# Antibody substitutions against a bacterial DUF1971 domain-containing protein

The target is a DUF1971 domain-containing protein from bacteria.

Target sequence: MLKALPDNLVAYKRTPEFTKTSIPQGLLHSHSTKAEVWGKIVVLAGELTYRILEPTIEEILLTPTQFGIVEPTIHHEVVPYRGVCFYVEFYRDPLPHR

Starting antibody Fv, numbered sequentially along each chain: VH: QVQLVQSGAEVKKPGSSVKVSCKASGGNLYKLAVSWVRQAPGQGLEWMGGIIQFLESINYAQKFQGRVTITADESSAYMELSSLRSEDTAVYYCATNDGSLNSGDFAYWGQGTLVTVSS VL: DIQMTQSPSTLSASVGDRVTITCRASQNIKDLLAWYQQKPGKAPNLLIYKASSLQTGVPSRFSGSGSGTEFTLTISSLQPDDLATYYCQQSKSLGTFGQGTKVEVK

Predicted starting complex, target first:
Amino acid sequence: MLKALPDNLVAYKRTPEFTKTSIPQGLLHSHSTKAEVWGKIVVLAGELTYRILEPTIEEILLTPTQFGIVEPTIHHEVVPYRGVCFYVEFYRDPLPHR
Amino acid sequence: QVQLVQSGAEVKKPGSSVKVSCKASGGNLYKLAVSWVRQAPGQGLEWMGGIIQFLESINYAQKFQGRVTITADESSAYMELSSLRSEDTAVYYCATNDGSLNSGDFAYWGQGTLVTVSS
Amino acid sequence: DIQMTQSPSTLSASVGDRVTITCRASQNIKDLLAWYQQKPGKAPNLLIYKASSLQTGVPSRFSGSGSGTEFTLTISSLQPDDLATYYCQQSKSLGTFGQGTKVEVK
Repeated sequence: MLKALPDNLVAYKRTPEFTKTSIPQGLLHSHSTKAEVWGKIVVLAGELTYRILEPTIEEILLTPTQFGIVEPTIHHEVVPYRGVCFYVEFYRDPLPHR
Repeated sequence: QVQLVQSGAEVKKPGSSVKVSCKASGGNLYKLAVSWVRQAPGQGLEWMGGIIQFLESINYAQKFQGRVTITADESSAYMELSSLRSEDTAVYYCATNDGSLNSGDFAYWGQGTLVTVSS
Repeated sequence: DIQMTQSPSTLSASVGDRVTITCRASQNIKDLLAWYQQKPGKAPNLLIYKASSLQTGVPSRFSGSGSGTEFTLTISSLQPDDLATYYCQQSKSLGTFGQGTKVEVK
């Protein structure tokens, strides 16, 4: 997993906050973001496992001090723990053609 | 209750593109998983891809990667298939979950759009 | 990719018969399996989700069972209105359909 988002990206959208019982099924199973769209998984309370499925399986424990970076088009999923509260913030290059 | 109404039948030449629309009524598509499924004459159902707008999620079946583009707004979804071949002759369906079902459970279906690819 | 294999491809049965259709997944899909009915000239309809949950409005003669890699759709007493093709579909990864089972009513 990358340690930081590329410097040229700007946040443009975020999801509602999710708990273990409110998390959409689309996040629990292999999925990917659109081309050019990056995600930041922000944990507000508790923990969740962020599982990157390609090129090889990588698992990162996300906590209030450890966010996740979602690269465009990469298949991934999350495993929420009891007591988790998190959201996803989406980023893109505001000037995609320079 | 979401109802899905698709655009009308199309006749296309090989090498061209087709864009099929799917309009929702009785709800909006923003939080739903919208999928496109096709069925060639006498054949089974084939999932092409899907979009979940509020998650910025889009996935394509490997077979269609590079030829299919799925887009959507709150009221409509679109599927564009390029470089058409005679094998692409099929009925194309849009389908959604409902808010109480998993994103992969297709509770609502459009009526289908026949796309015929012939010289 | 997860492959879904249905059997039989075609079956013919009399009104009142118990009909069983089998679907096998190439890997463990837990309970993430749905069954659809498609009548000639119509869009598919969802019958069963999460392997065994009956969709609203579906007659109680339809039932689903199984988990992991092997799943079954059962029609306890076949009716004339059940003339259709039936599809299983996994939703663990990207959503793959089985080849379909055509049910003919005598």

All structures and binding effects described here are computed, and none has been measured.

## Heavy-chain I51D and I52V

The starting design is the first baseline. In its CDR-H2, heavy-chain I51 grazes target K34, and I52 grazes target G26. Introduced together, I51D and I52V give a predicted affinity that is severely compromised.

The mutant cannot be placed reliably on the target, and the baseline stays. Such light contacts hardly explain the loss. The isoleucines may support the loop's shape, but the two substitutions cannot be judged separately.

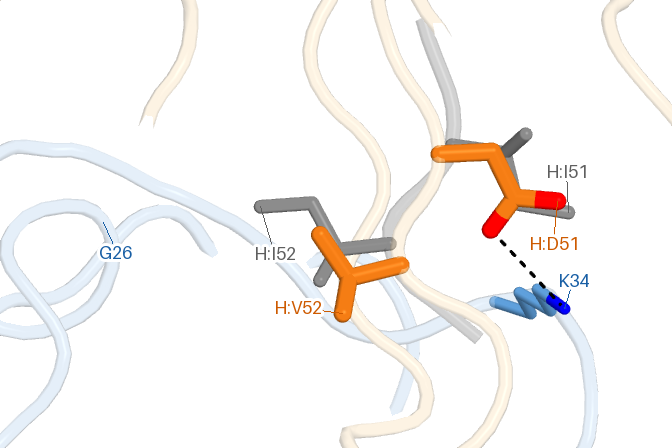
Heavy-chain I51D and I52V near target G26 and K34, with old side chains in gray, new ones in orange and target residues in blue. In every panel, a dashed line is a polar contact in that particular model; the text goes by what most predictions agree on, which may be fewer bonds.

## Light-chain L94D

Light-chain L94, in CDR-L3, only brushes target H75. With L94D, predicted binding stays put.

The aspartate makes no lasting target contact, and heavy-chain N59 loses a hydrogen bond to target S32. Position 94 appears peripheral enough to tolerate a charge without profiting from it. The leucine is kept.

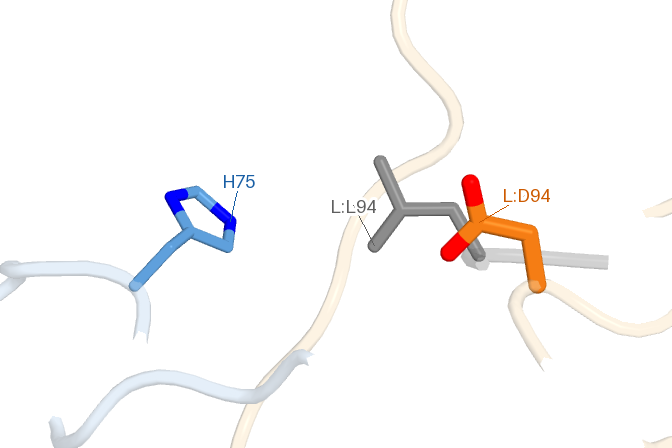
Light-chain L94D beside target H75.

## Heavy-chain S57D

Heavy-chain S57, in CDR-H2, lies lightly against target H31 and S32. According to the prediction, S57D makes the binder far worse at holding the target.

No dependable binding mode emerges, so serine stays. A larger, charged side chain may fit poorly this close to the target. Even a residue with little contact can be hard to replace.

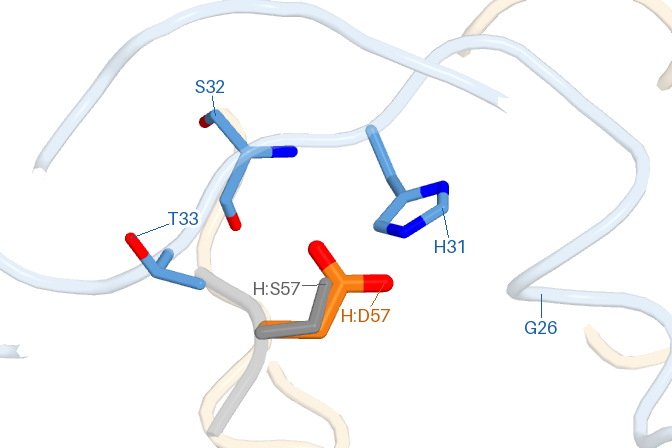
Heavy-chain S57D with target G26, H31, S32 and T33.

## Heavy-chain N59E

Heavy-chain N59 hydrogen-bonds to target H75 and to both the side chain and backbone of target S32. Introduced into the binder, N59E improves the predicted affinity.

Glutamate keeps these bonds and also rests against target H31. Elsewhere, light-chain K92 gains contact with target H29, while heavy-chain F54 loses contact with target P24. A longer side chain ending in a carboxylate probably suits this serine and histidine patch, which offers hydrogen-bond donors. This mutant becomes the baseline.

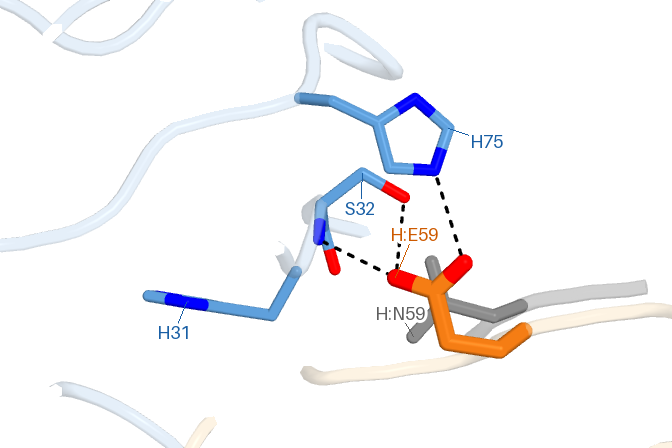
Heavy-chain N59E with target H31, S32 and H75.

## Heavy-chain G104L and light-chain K92Y

Heavy-chain G104, in CDR-H3, has no persistent target contact, while light-chain K92 leans on target H29. With G104L and K92Y, predicted binding goes up.

The leucine now lies against target Q25, and the tyrosine takes over the contact with H29. Heavy-chain F54 regains target P24, and L55 adds target G26. Filling space beside Q25 and setting a ring against a histidine could each help, though their shares are unknown. Both enter the baseline.

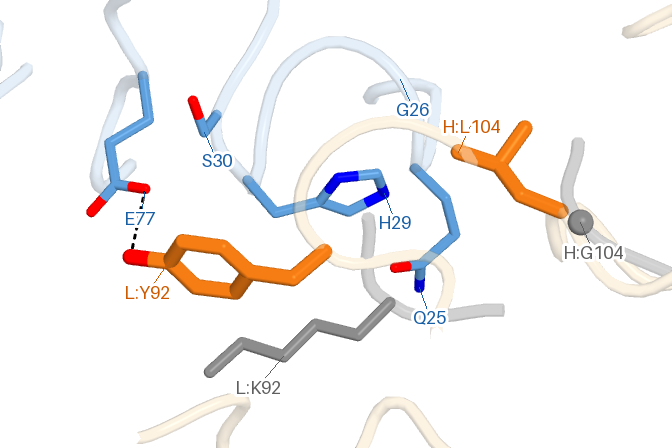
Light-chain K92Y and heavy-chain G104L near target Q25, G26, H29, S30 and E77.

## Heavy-chain Y30N and L55G

Heavy-chain Y30, in CDR-H1, lies against target K13 and hydrogen-bonds to it. Heavy-chain L55 covers target P24, G26 and L27. The prediction is that Y30N with L55G leaves the binder much worse at holding the target.

The antibody shifts, and both new residues make backbone hydrogen bonds to target K34 instead. Heavy-chain F54 moves off target P24 and onto T15, and E59 loses its bond to the target S32 backbone. Removing two large side chains probably costs surface that holds the antibody in position. Neither substitution is kept.

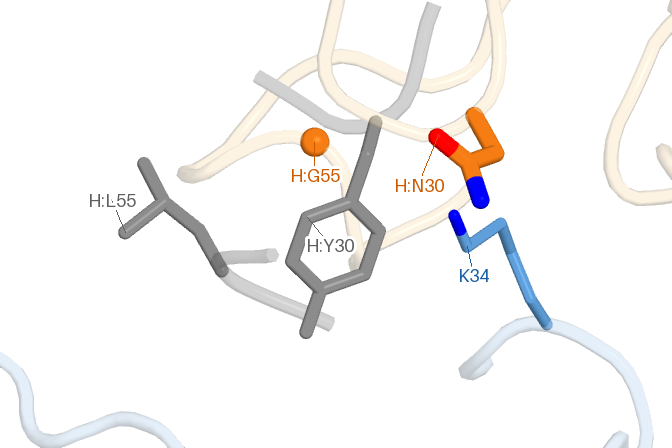
Heavy-chain L55G and Y30N near target K34, with the old binder laid onto the new pose.

## Heavy-chain E56R and S57I

Heavy-chain E56 sits among target Y12, K13, V37 and F90. It forms salt bridges with target K13 and K34, and its backbone pairs with that of K34. Heavy-chain S57 now hydrogen-bonds to the target S32 backbone. Together, E56R and S57I give a predicted affinity that is badly compromised.

The model finds no convincing complex, and the baseline stands. Arginine would put positive charge between two lysines, and isoleucine would replace a hydroxyl with bulk. Either could be responsible.

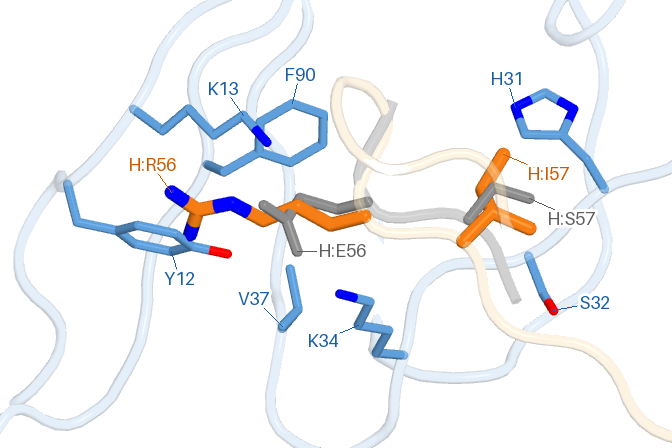
Heavy-chain E56R and S57I laid onto the earlier design's pose, with target Y12, K13, H31, S32, K34, V37 and F90.

## Heavy-chain E56W and light-chain S91H

Heavy-chain E56 bridges target K13 and K34, whereas light-chain S91 makes no regular contact with the target. With E56W and S91H, predicted binding goes down sharply.

The mutant has no trustworthy placement and is set aside. Losing the charge at position 56 is a plausible cause, although this pair cannot exclude an effect of the histidine.

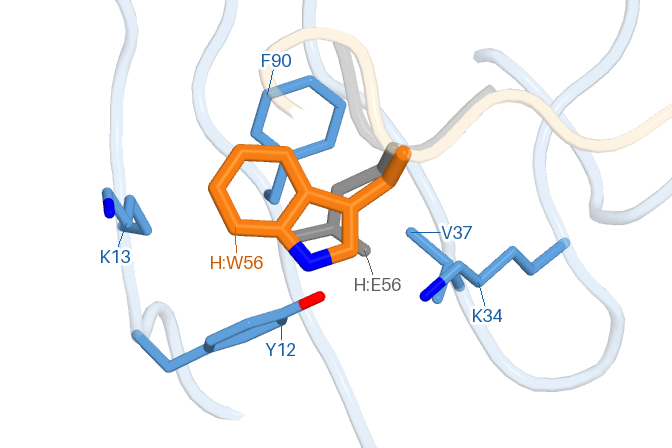
Heavy-chain E56W among target Y12, K13, K34, V37 and F90.

## Heavy-chain F54I and E59N

Heavy-chain F54 nestles against target P16, F18 and P24, and E59 bonds to target S32 and H75. According to the prediction, F54I with E59N makes the binder worse at holding the target.

Isoleucine only skims target K13, T15, P16 and F90. Asparagine keeps the side-chain bonds but misses the S32 backbone, and heavy-chain N102 picks up target Q25. A flat ring probably fits the prolines and phenylalanine better than a branched chain does. However, E59N also reverses an earlier gain, so F54I cannot take all the blame. The baseline is unchanged.

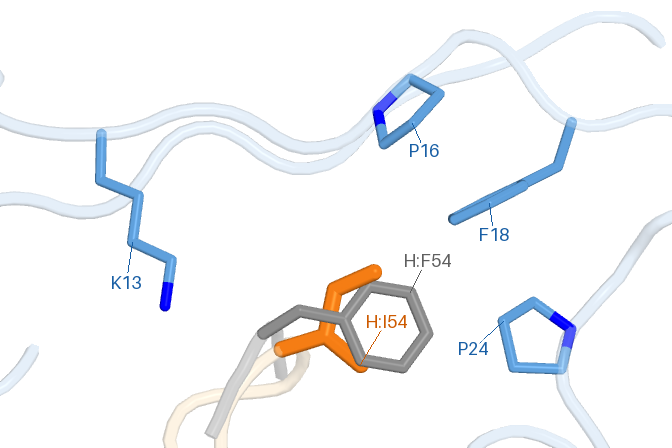
Heavy-chain F54I with target K13, P16, F18 and P24.

## Light-chain K30D

Light-chain K30, in CDR-L1, has no stable contact with the target. Introduced into the binder, K30D gives an improved predicted affinity.

The aspartate just reaches target H29, and the clearer changes lie elsewhere. Light-chain Y92 gains a hydrogen bond to H29, while heavy-chain L101 meets target P24 and pairs its backbone with that of Q25. Reversing the charge may let the neighboring loops settle more closely. K30D joins the baseline.

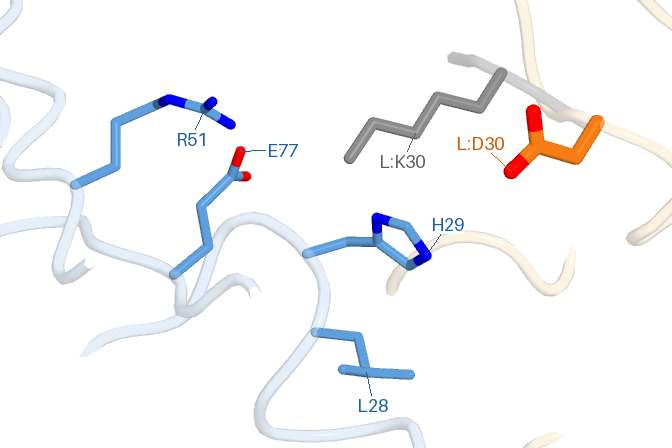
Light-chain K30D near target L28, H29, R51 and E77.

## Heavy-chain Y30R

Heavy-chain Y30 supplies both a contact surface and a hydrogen bond for target K13. With Y30R, predicted binding goes down.

Arginine fails to engage the target, and a regained bond from heavy-chain S57 to the target S32 backbone does not compensate. Tyrosine likely suits K13 because its ring can lie along the lysine while it accepts a hydrogen bond. Neither arginine nor the earlier asparagine reproduces that combination, and tyrosine stays.

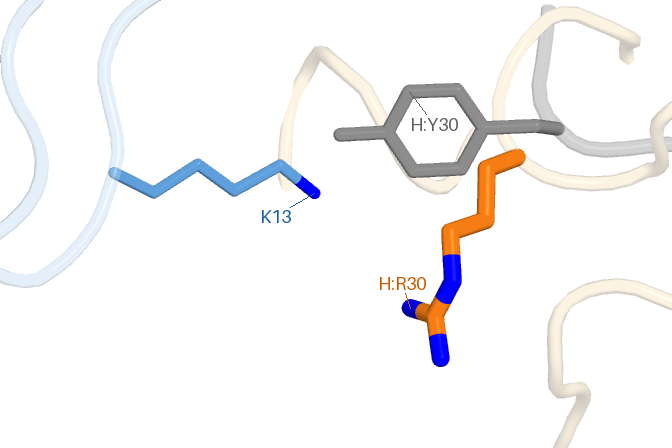
Heavy-chain Y30R beside target K13.

## Heavy-chain I58Y

Heavy-chain I58 rests against target K34. In the prediction, I58Y leaves the binder worse at holding the target.

Tyrosine keeps that contact and adds hydrogen bonds from its backbone to target S32. However, heavy-chain E56 loses its packing against target Y12 and its backbone bond with K34, and F54 loses target P24. The larger ring seems to gain locally while displacing the rest of the loop. Isoleucine is retained.

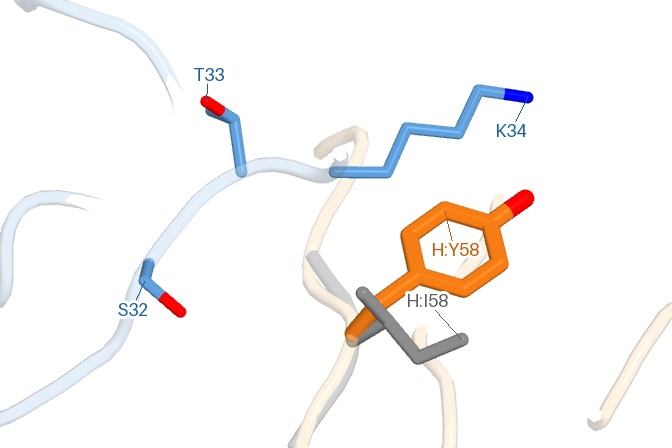
Heavy-chain I58Y with target S32, T33 and K34.

## Heavy-chain S103T and light-chain S93T

Heavy-chain S103 brushes target Q25, and light-chain S93 brushes target S30. Introduced together, S103T and S93T improve the predicted affinity.

Heavy-chain T103 has no consistent target contact, and light-chain T93 only grazes target H29 and S30. Heavy-chain N102, however, now lies against target P24 and hydrogen-bonds to the backbones of I23 and Q25. Heavy-chain L101 gives up its contacts with P24 and Q25, and light-chain L32 also leaves Q25. The branched threonines may favor a different loop arrangement, though neither can be credited alone. Both are carried forward.

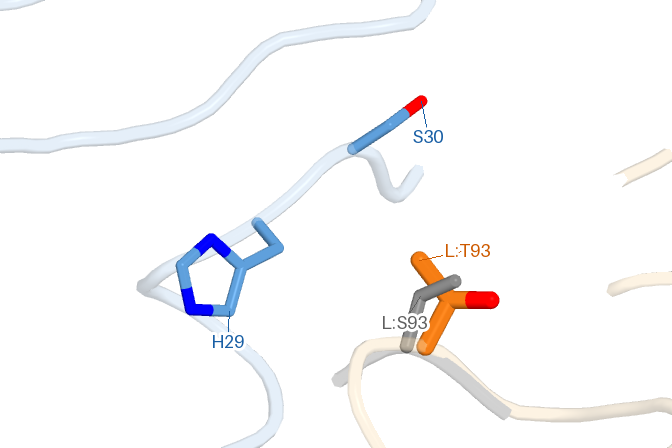
Light-chain S93T near target H29 and S30.

## Heavy-chain E59H

Heavy-chain E59 hydrogen-bonds to target S32, including its backbone, and to target H75. With E59H, predicted binding falls steeply.

Histidine lies against target H31 but makes none of those bonds. Heavy-chain I51 loses contact with target K34, while light-chain L32 returns to target Q25. Since both asparagine and glutamate bond to S32 and H75, this site probably needs a well-placed oxygen acceptor more than contact with H31. Glutamate stays.

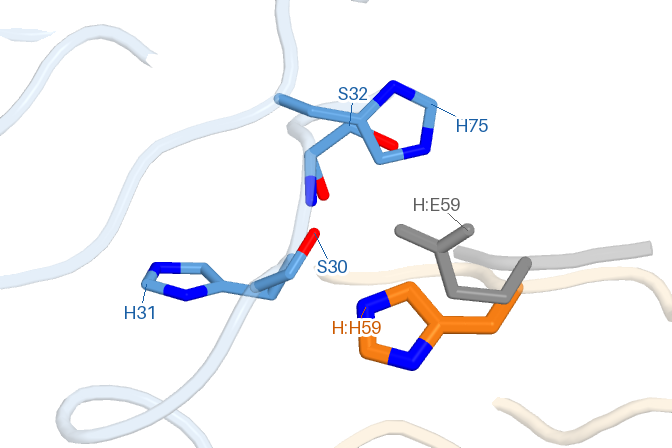
Heavy-chain E59H with target S30, H31, S32 and H75.

## Heavy-chain E56F

In the current baseline, heavy-chain E56 hydrogen-bonds to target Y12 as well as bridging K13 and K34. According to the prediction, E56F makes the binder worse at holding the target.

Phenylalanine preserves the packing against target Y12, K13, V37 and F90 and the backbone bond with K34, but loses the salt bridges and the bond to Y12. Heavy-chain Y30 also releases K13, and I51 releases K34. Filling this partly hydrophobic site appears insufficient without the charge. The substitution is dropped.

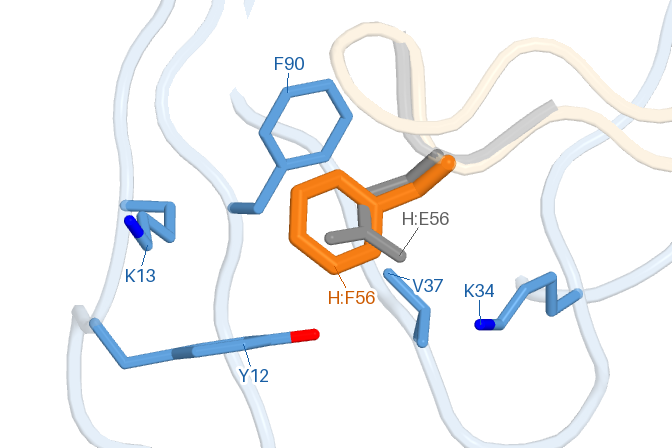
Heavy-chain E56F among target Y12, K13, K34, V37 and F90.

## Heavy-chain E56W

Heavy-chain E56, with its salt bridges to target K13 and K34, is now replaced by tryptophan without any accompanying substitution. Introduced into the binder, E56W gives a predicted affinity that is severely compromised.

Tryptophan retains the packing, the K34 backbone bond and even a hydrogen bond to target Y12. The salt bridges vanish, and heavy-chain Y30 and I51 again lose their lysine contacts. Every replacement tried here lacks negative charge, which is probably the common problem. The contacts do not explain why tryptophan fares worse than phenylalanine, though its bulk may matter. The baseline stands.

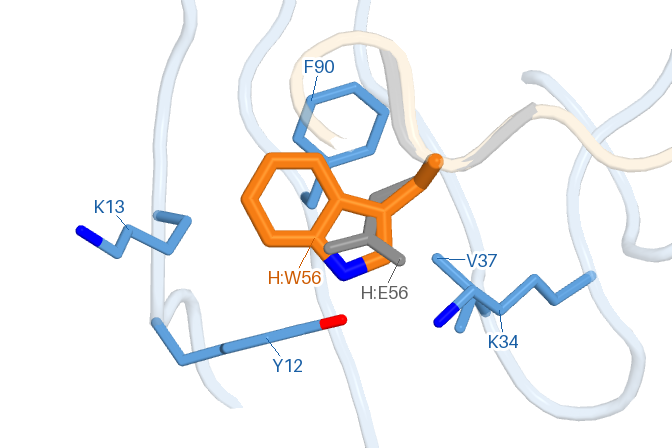
Heavy-chain E56W with target Y12, K13, K34, V37 and F90.

## The final design and what the predictions favor

The best design carries heavy-chain N59E, S103T and G104L, with light-chain K30D, K92Y and S93T. It is predicted to bind far better than the starting antibody, and its interface is modelled with confidence.

Final sequence: VH: QVQLVQSGAEVKKPGSSVKVSCKASGGNLYKLAVSWVRQAPGQGLEWMGGIIQFLESIEYAQKFQGRVTITADESSAYMELSSLRSEDTAVYYCATNDGSLNTLDFAYWGQGTLVTVSS VL: DIQMTQSPSTLSASVGDRVTITCRASQNIDDLLAWYQQKPGKAPNLLIYKASSLQTGVPSRFSGSGSGTEFTLTISSLQPDDLATYYCQQSYTLGTFGQGTKVEVK

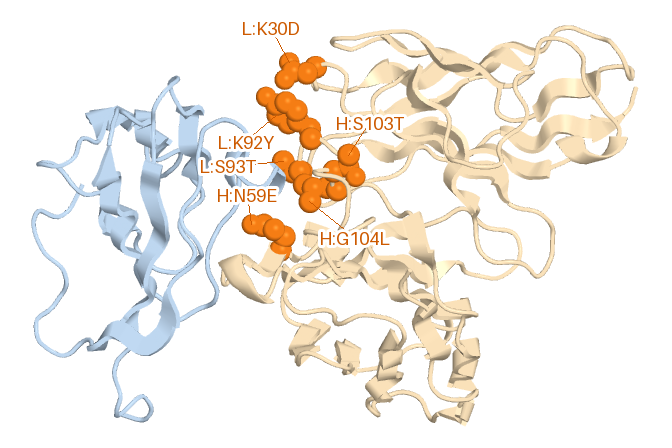
The final complex, with the target in pale blue, the binder in pale orange and side chains that differ from the start as orange spheres.

CDR-H2 carries most of the interface. The predictions favor glutamate at heavy-chain 56, between target K13 and K34, and at heavy-chain 59, facing target S32 and H75. They favor small serine at 57 and isoleucine at 58, with tyrosine at heavy-chain 30 against K13. Heavy-chain F54 and L55 provide aromatic and aliphatic cover around target P24, although each was replaced only as part of a pair.

Around that core, the favored design sets heavy-chain N102 against the target backbone at I23 and Q25, heavy-chain L104 against Q25, and light-chain Y92 against H29. Aspartate at light-chain 30 and the two threonines appear to help indirectly.

At heavy-chain positions, the predictions disfavor aromatic rings at 56, 58 and 59, aspartate at 57, and positive charge facing the target's lysines. They also disfavor shrinking 30 and 55 together, or combining I51D with I52V. Above all, they favor keeping the paired charges and hydrogen bonds of CDR-H2, which added bulk does not replace.